Biochemist: Which surface does this 77-residue minibinder cover on its target, an ArnR1-like winged helix-turn-helix domain-containing protein from Methanocella?

The target is: MADENVEAMVGYISGNVRRKQIVEALSRGAESIEALGKLTRIPRLSLDKMMEEMAGKNIVKKEKNVYKLTEAGEQATTVLKAMR

The starting binder is: SSYSPAQQRQLLRTALRLNRRMFRREWAREHGLPVPEEEEEEEGEEPGEGNPEFWRRYRRSRRRMIRRFRRILRAQQ

The two are predicted to dock like this:
């Protein structure tokens, strides 16, 4: 079932304020690393590493220079928003 | 932006489980009790069992979360 993956993603995102900031920005439509940097104020090197990690966990996806939440990432973000 | 009714129910169940887990941990922390480390809990057992305030606050937290969940879904349509 997809709920175990979504549950794990919510836990992972909830454990770090910067991860929460990133998914919030993506859910509002930010798509470029530059927009993410401006919205989150995460230093570029750290942001790059965090985006790679989140892509490896299937929370975000990168196509060319565009970042988006995956379907699972969107589901996790919806759950996270409901809990706050 | 639009989940099927089945997906909505599945996401709500996940949110309810996570909300309960978070509430139990926060309650334990607030009252100096052992904080549940693993989210595998004994069925029917709660850190605040026997305390009416625990159940009142838990139900309020749950109701608030459900209302917010529904609001978020409506805004996405």
């Amino acid at each position: 079932m997809a709920d175990e993956n979504v549950e794990a993603m919510v836990g992972y995102i909830s454990g770090n304020v910067r991860r929460k900031q990133i998914v919030e920005a993506l859910s509002r439509g930010a798509e470029s690393i530059e927009a993410l940097g401006k919205l989150t104020r995460i230093p570029r090197l750290s942001l790059d590493k965090m985006m790679e990690e989140m892509a490896g966990k299937n929370i975000v996806k990168k196509e060319k220079n565009v970042y988006k939440l995956t379907e699972a990432g969107e589901q996790a973000t919806t759950v996270l928003k409901a809990m706050r | 932006s639009s989940y099927s009714p089945a997906q909505q129910r599945q996401l709500l169940r996940t949110a309810l489980r996570l909300n309960r887990r978070m509430f139990r941990r926060e309650w334990a922390r607030e009252h100096g009790l052992p904080v549940p480390e693993e989210e595998e809990e004994e069925e029917g057992e709660e850190p605040g069992e026997g305390n009416p305030e625990f159940w009142r606050r838990y139900r309020r937290s749950r109701r608030r979360m459900i209302r917010r969940f529904r609001r978020i879904l409506r805004a996405q349509q």

Structural biologist: It covers helices near the two ends of the target chain, where Val6, Val10, Val79, Ala82 and Met83 offer nonpolar surface beside the acidic Asp3 and Glu7. Every structure and binding outcome here comes from prediction, and none from measurement.

Biochemist: Take the starting binder as the parent. Does swapping in Tyr3Glu and Met65Ala damage the interface?

Structural biologist: Yes, predicted binding suffers. Tyr3, in a binder loop, rests against the target's Gln75, and Met65, in helix 2, against its Ala82. Both replacements only graze those partners, so lost packing may outweigh the contacts gained elsewhere.

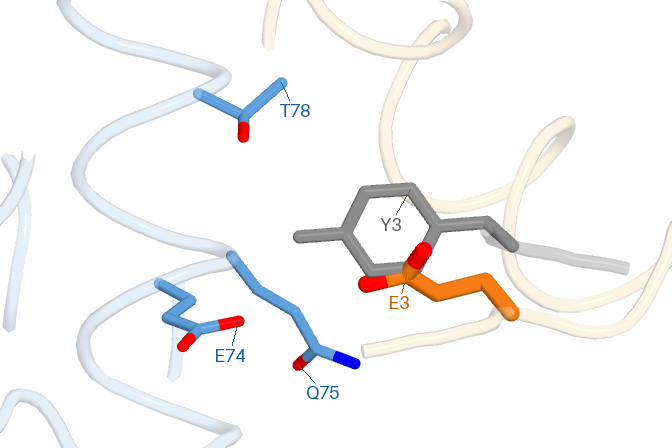
Tyr3Glu near the target's Glu74, Gln75 and Thr78, with the old side chain gray, the new one orange and target residues blue. Throughout, dashed lines are the polar contacts of just the one model drawn; a bond that most other predictions lack is treated as absent in the text.

Biochemist: True or false: Arg68Asn with Leu73Val costs the binder some binding.

Structural biologist: False; it is predicted to gain, and this mutant becomes the parent. In helix 2, Asn68 keeps the hydrogen bond to the target's Ala82 backbone but loses Arg84, while residue 73 only brushes Thr78 either way. The binder's Tyr3 gains contacts with Glu74 and Thr78, and its Met65 with Met83. Better seating may explain it, but neither swap can claim the credit.

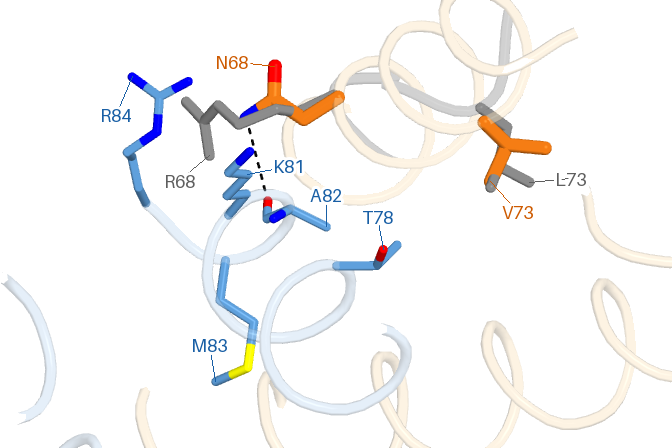
Arg68Asn and Leu73Val with the target's Thr78 and Lys81 through Arg84.

Biochemist: Can I combine Met22Gln and Asn68Arg without losing binding?

Structural biologist: Yes, predicted binding holds steady, and the parent stays. Gln22, in helix 1, leans on the target's Met83 as methionine does. Arg68 recovers the hydrogen bond to the target's Arg84 backbone with no evident benefit, which cautions against crediting Asn68 alone for the earlier gain.

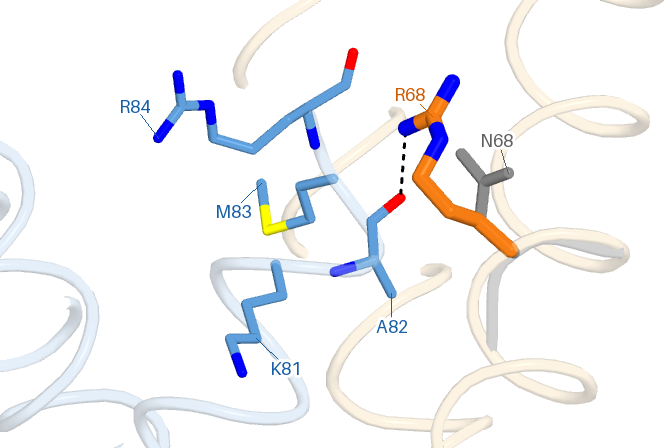
Asn68Arg beside the target's Lys81, Ala82, Met83 and Arg84.

Biochemist: After Leu11Ala, Arg17Leu and Phe69Tyr, how well does it bind?

Structural biologist: Far less well, by prediction, and the mutant has no reliable placement. In the parent's helix 1, Leu11 contacts the target's Gln75 and Val79, and Arg17 forms a salt bridge with Glu7. From helix 2, Phe69 covers the target's Thr78 and Ala82. Lost bulk, lost charge or the added hydroxyl could each contribute.

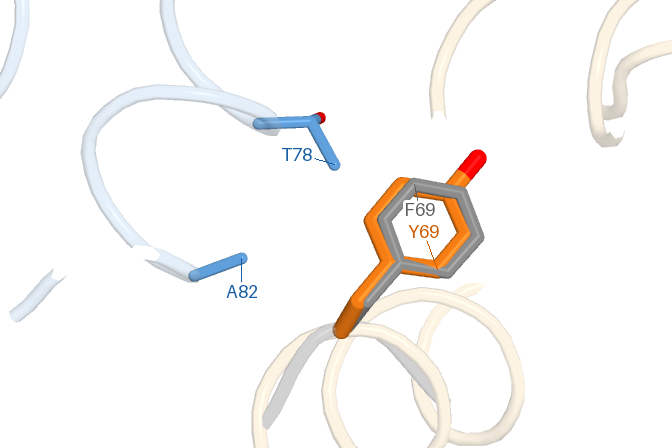
Phe69Tyr by the target's Thr78 and Ala82.

Biochemist: Which way does affinity move with Leu11Thr and Arg21Lys?

Structural biologist: Downward, in the prediction. Lys21, in helix 1, preserves the salt bridge to the target's Glu7. Thr11 keeps the target's Gln75 but trades Val79 for Thr78. I suspect the shorter, more polar threonine, even though the binder's Ala15 now meets Val79.

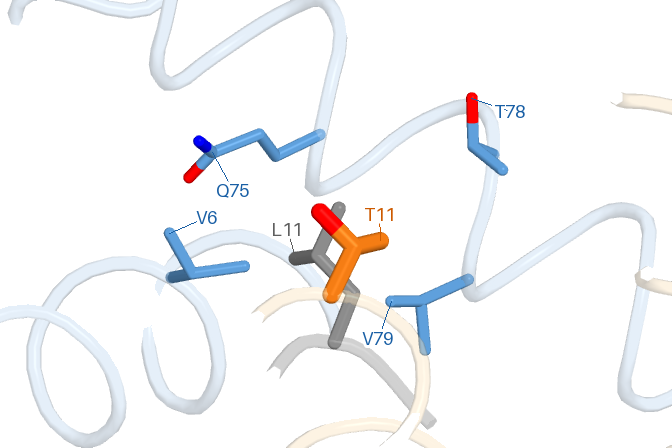
Leu11Thr among the target's Val6, Gln75, Thr78 and Val79.

Biochemist: How would you characterise the impact of Arg17Ala and Phe69Asn on the bound state?

Structural biologist: It is predicted to be severely destabilised, with no trustworthy arrangement of the chains. Alanine cannot pair with the target's Glu7, and small, polar asparagine seems a poor substitute for a ring lying over Thr78 and Ala82.

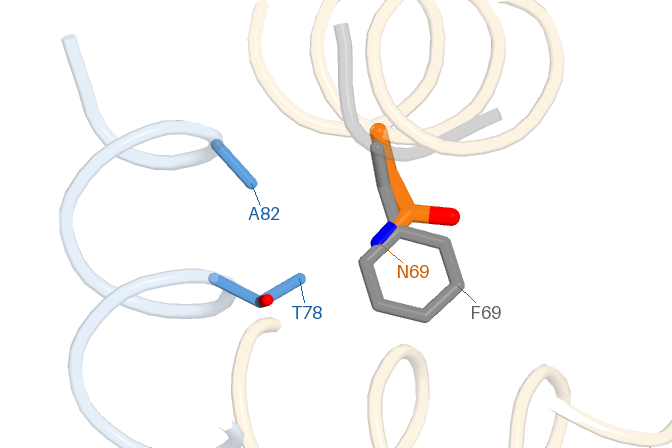
Phe69Asn with the target's Thr78 and Ala82.

Biochemist: Do Leu18Lys and Arg21Asn harm the interface?

Structural biologist: Yes, predicted binding suffers badly, and the binder sits differently. Leu18, in helix 1, nestles against the target's Glu7, Val10 and Met83, whereas Lys18 ends up by Lys81 and Ala82. Asn21 loses the Glu7 salt bridge and finds no lasting partner. Putting charge on a largely nonpolar patch may help drive the shift.

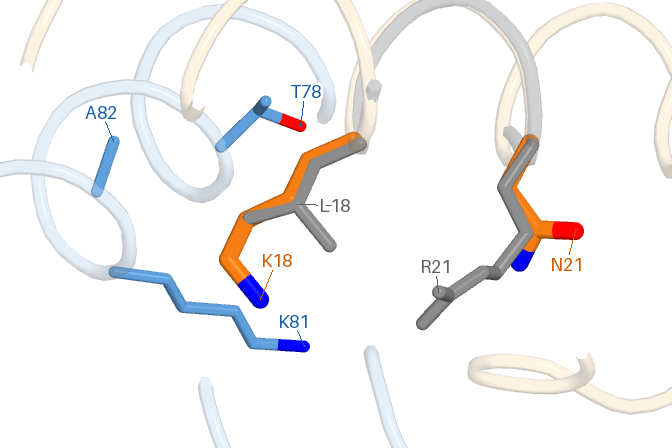
Leu18Lys and Arg21Asn near the target's Thr78, Lys81 and Ala82, with the old binder laid onto the new pose.

Biochemist: True or false: Glu39Phe with Phe69Val weakens binding.

Structural biologist: True, and the predicted loss is large. Loop residue 39 goes from no stable contact to skimming the target's Glu7. Val69 loses the target's Thr78 and scarcely reaches Ala82, and the binder's Leu18 loses Met83. A new salt bridge from the binder's Arg13 to Asp3 doesn't rescue it. Valine is nonpolar, but probably too short here.

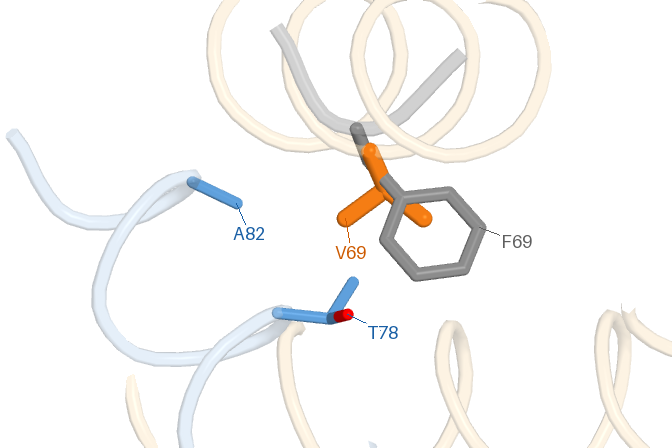
Phe69Val beside the target's Thr78 and Ala82.

Biochemist: Can I safely make Ser1Ala and Phe69Glu?

Structural biologist: No, predicted binding drops sharply. The binder's first residue hardly meets the target's Glu74 in either form, so suspicion falls on Glu69. It keeps the target's Ala82 but loses Thr78, and a carboxylate against a methyl group would shed water with little in return.

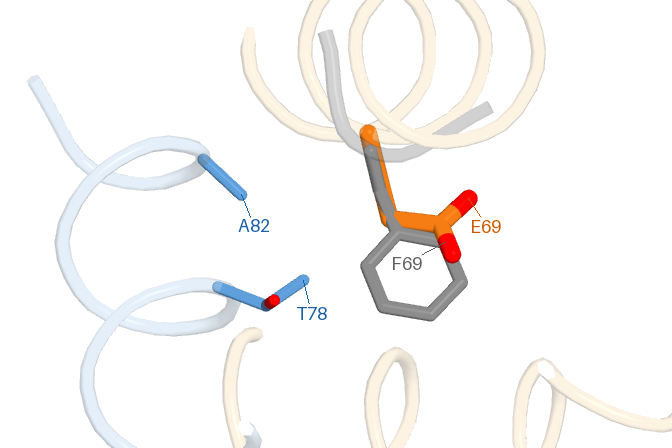
Phe69Glu near the target's Thr78 and Ala82.

Biochemist: How well does the mutant with Gln10Tyr and Glu39Asn bind?

Structural biologist: About as well as the parent, by prediction, so the parent stays. Gln10, in helix 1, hydrogen-bonds to the target's Asp3. Tyr10 bonds to the backbone of Ala2 and Asp3 and also reaches Val6, without evident advantage. Binder residue 39 has no lasting contact either way.

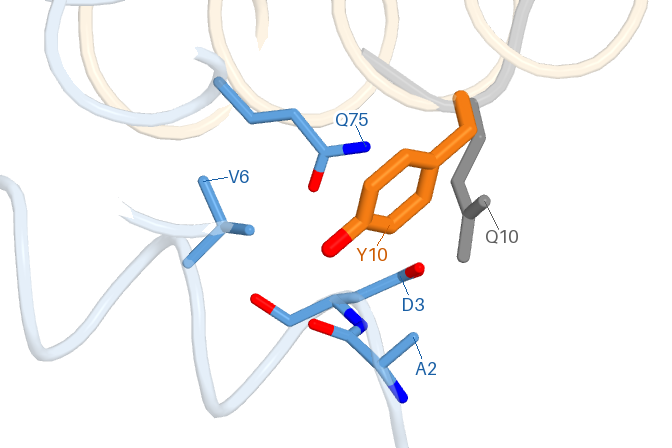
Gln10Tyr among the target's Ala2, Asp3, Val6 and Gln75.

Biochemist: Where does affinity go with Thr14Ile, Ile72Ala and Gln76His?

Structural biologist: Upward, as modelled, and this becomes the parent. In helix 1, Thr14 contacts only the target's Glu7, while Ile14 also reaches Asp3, Val6 and Val79, plausibly burying nonpolar surface on both target helices. In helix 2, Ala72 keeps the target's Lys81 but loses Ala82, and residue 76 goes from grazing Thr78 to resting on Glu74. Ile14 is an attractive explanation, but it isn't isolated.

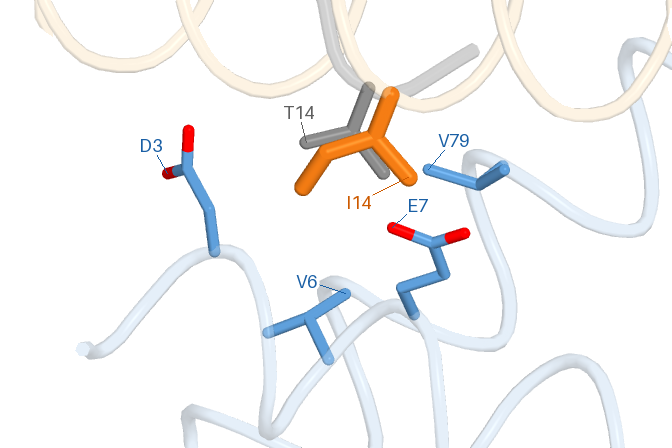
Thr14Ile with the target's Asp3, Val6, Glu7 and Val79.

Biochemist: What do Leu11Phe and Arg17Pro do to the bound state?

Structural biologist: They are predicted to destabilise it. Phe11 retains the target's Gln75 and Val79, but Pro17 gives up the Glu7 salt bridge and could distort helix 1, since proline lacks a backbone NH. The binder's Leu18 also loses Glu7. Phenylalanine may be tolerable, but this pair can't tell us.

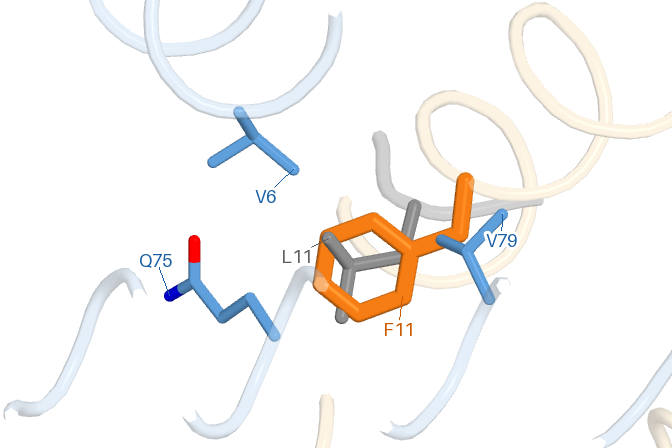
Leu11Phe beside the target's Val6, Gln75 and Val79.

Biochemist: Is the interface damaged by Gln10Arg and Arg70Trp?

Structural biologist: No, predicted binding holds, and we keep the parent. Arg10 replaces a hydrogen bond to the target's Asp3 with a salt bridge, perhaps an even trade where water competes. Residue 70, in helix 2, has no persistent target contact in either form.

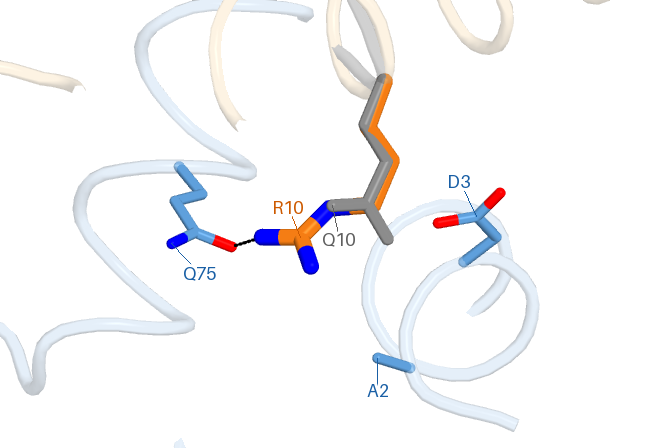
Gln10Arg near the target's Ala2, Asp3 and Gln75.

Biochemist: True or false: Tyr3Trp with Ile14Phe costs binding.

Structural biologist: True, according to the prediction. Tyr3 hydrogen-bonds to the target's Thr78 and Glu74 backbone; Trp3 makes broad contact but bonds to Glu71 instead. Phe14 keeps the target's Val6, Glu7 and Val79 but loses Asp3, and the binder's Gln10 loses its hydrogen bond there. The larger rings may disturb the fit.

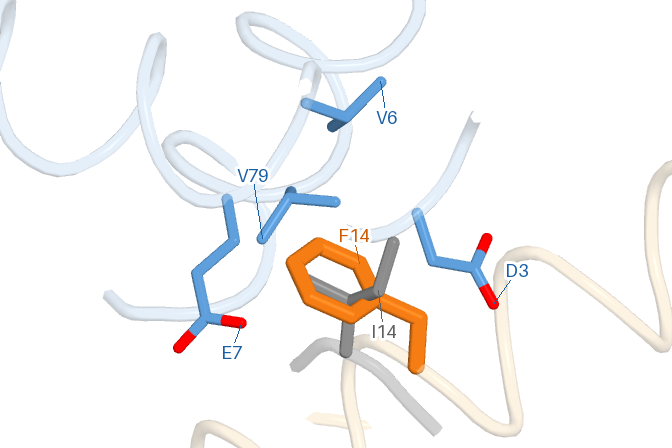
Ile14Phe among the target's Asp3, Val6, Glu7 and Val79.

Biochemist: Can I introduce Gln10Ile and Ala15Trp without worry?

Structural biologist: No, predicted binding falls steeply, and no dependable complex emerges. Isoleucine cannot supply Gln10's side-chain hydrogen bond to the target's Asp3. Ala15, in helix 1, sits just within reach of the target's Val79, so tryptophan may not fit. Either could be responsible.

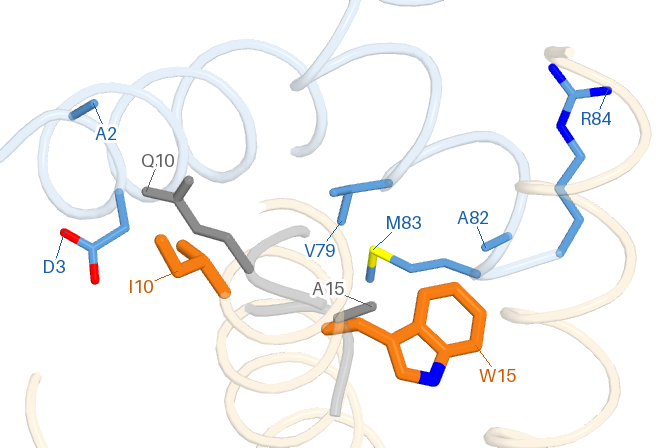
Ala15Trp and Gln10Ile with the target's Ala2, Asp3, Val79, Ala82, Met83 and Arg84.

Biochemist: After Ser1Thr, Leu18Glu and Ala72Leu, how does it bind?

Structural biologist: Less well, the prediction says. Binder residue 1 stays free, and Leu72 adds the target's Ala82 to its Lys81 contact. Glu18 still meets the target's Val10 and Met83 but brings negative charge close to Glu7, making repulsion a likely cause. The binder's Tyr3 and Ile14 also shed contacts.

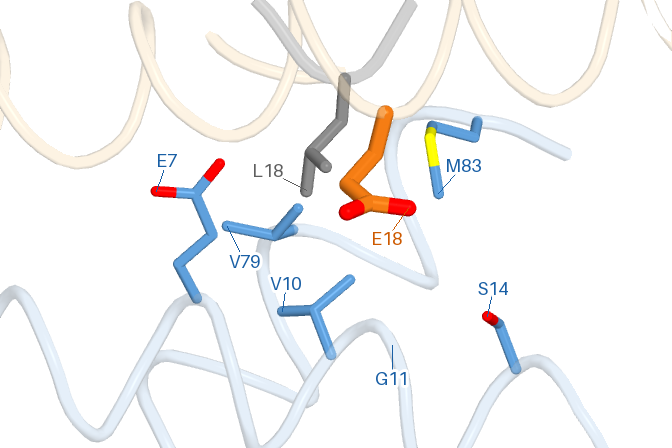
Leu18Glu near the target's Glu7, Val10, Val79 and Met83.

Biochemist: Which way does affinity shift with Met22Gln, Glu37Pro and Glu45Gly?

Structural biologist: Nowhere; predicted affinity stays put, as does the parent. Gln22 again preserves contact with the target's Met83, and binder loop positions 37 and 45 have no regular target partner before or after.

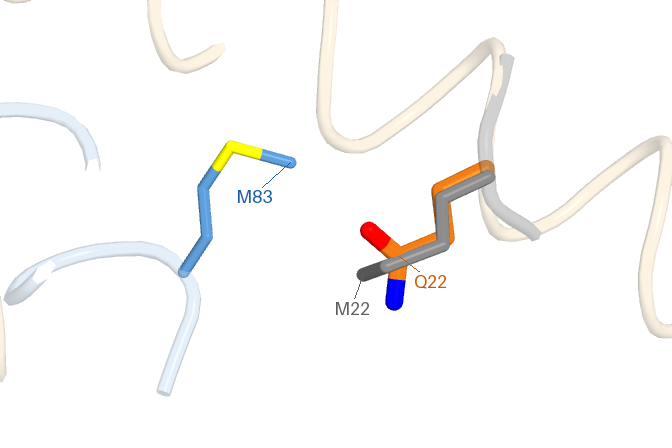
Met22Gln beside the target's Met83.

Biochemist: How does the bound state respond to Leu11Gln and Leu18Glu?

Structural biologist: It is greatly destabilised in the prediction, leaving the binder's position uncertain. Polar groups replace the leucines covering the target's Val79, Val10 and Met83. The earlier Glu18 mutant fares less badly, which suggests Gln11 adds harm, although the accompanying swaps differ.

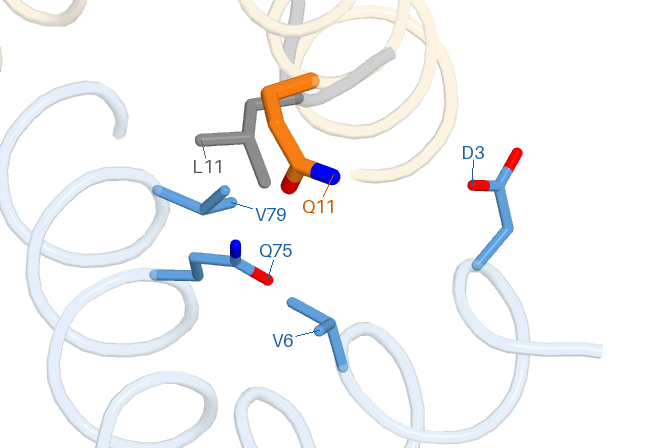
Leu11Gln near the target's Asp3, Val6, Gln75 and Val79, with the mutant laid onto the earlier design's pose.

Biochemist: Do Ile14Val, Phe69Met and His76Arg hurt the interface?

Structural biologist: No, predicted binding is about the same, and the parent stays. Val14 loses the target's Val79, but Met69 reaches it while keeping Ala82. Arg76 turns simple contact with the target's Glu74 into a salt bridge. These changes may offset one another, and methionine's tolerance suggests position 69 needs nonpolar reach more than a ring.

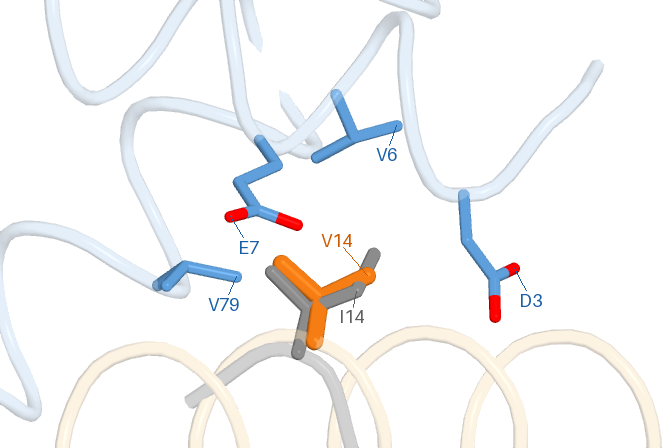
Ile14Val with the target's Asp3, Val6, Glu7 and Val79.

Biochemist: Which design comes out best, and what does this target want?

Structural biologist: The best carries Thr14Ile, Arg68Asn, Ile72Ala, Leu73Val and Gln76His. It has a confidently modelled interface and is predicted to bind better than the start.

Its sequence is: SSYSPAQQRQLLRIALRLNRRMFRREWAREHGLPVPEEEEEEEGEEPGEGNPEFWRRYRRSRRRMIRNFRRAVRAHQ

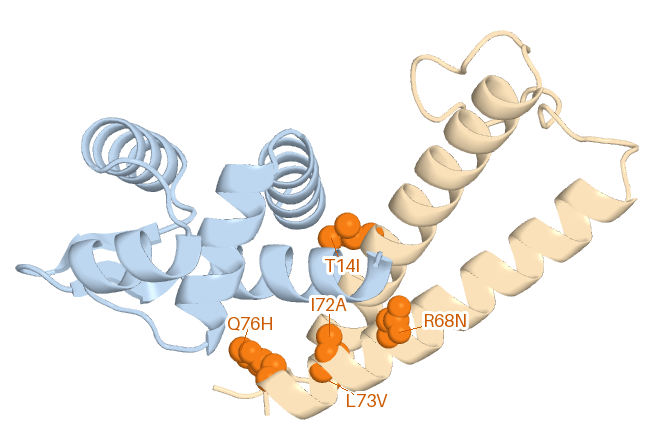
The whole final complex, with the target pale blue, the binder pale orange and side chains that differ from the start as orange spheres.

Structural biologist: The predictions favor a nonpolar core on the binder: leucines at 11 and 18, isoleucine or valine at 14, and phenylalanine or methionine at 69, together covering the target's Val6, Val10, Val79, Ala82 and Met83. Around it, they favor Arg17 paired with the target's Glu7, a hydrogen-bond donor at 10 facing Asp3, and Tyr3 against Glu74, Gln75 and Thr78. Binder positions 22, 68 and 76 appear more forgiving, as do loop positions 37 and 45.

Since the swaps come in groups, the warnings are inferences too. The predictions argue against polar or charged side chains at binder positions 11, 18 and 69, a short one at 69, large rings at 14 or 15, and giving up the positive charge at 17.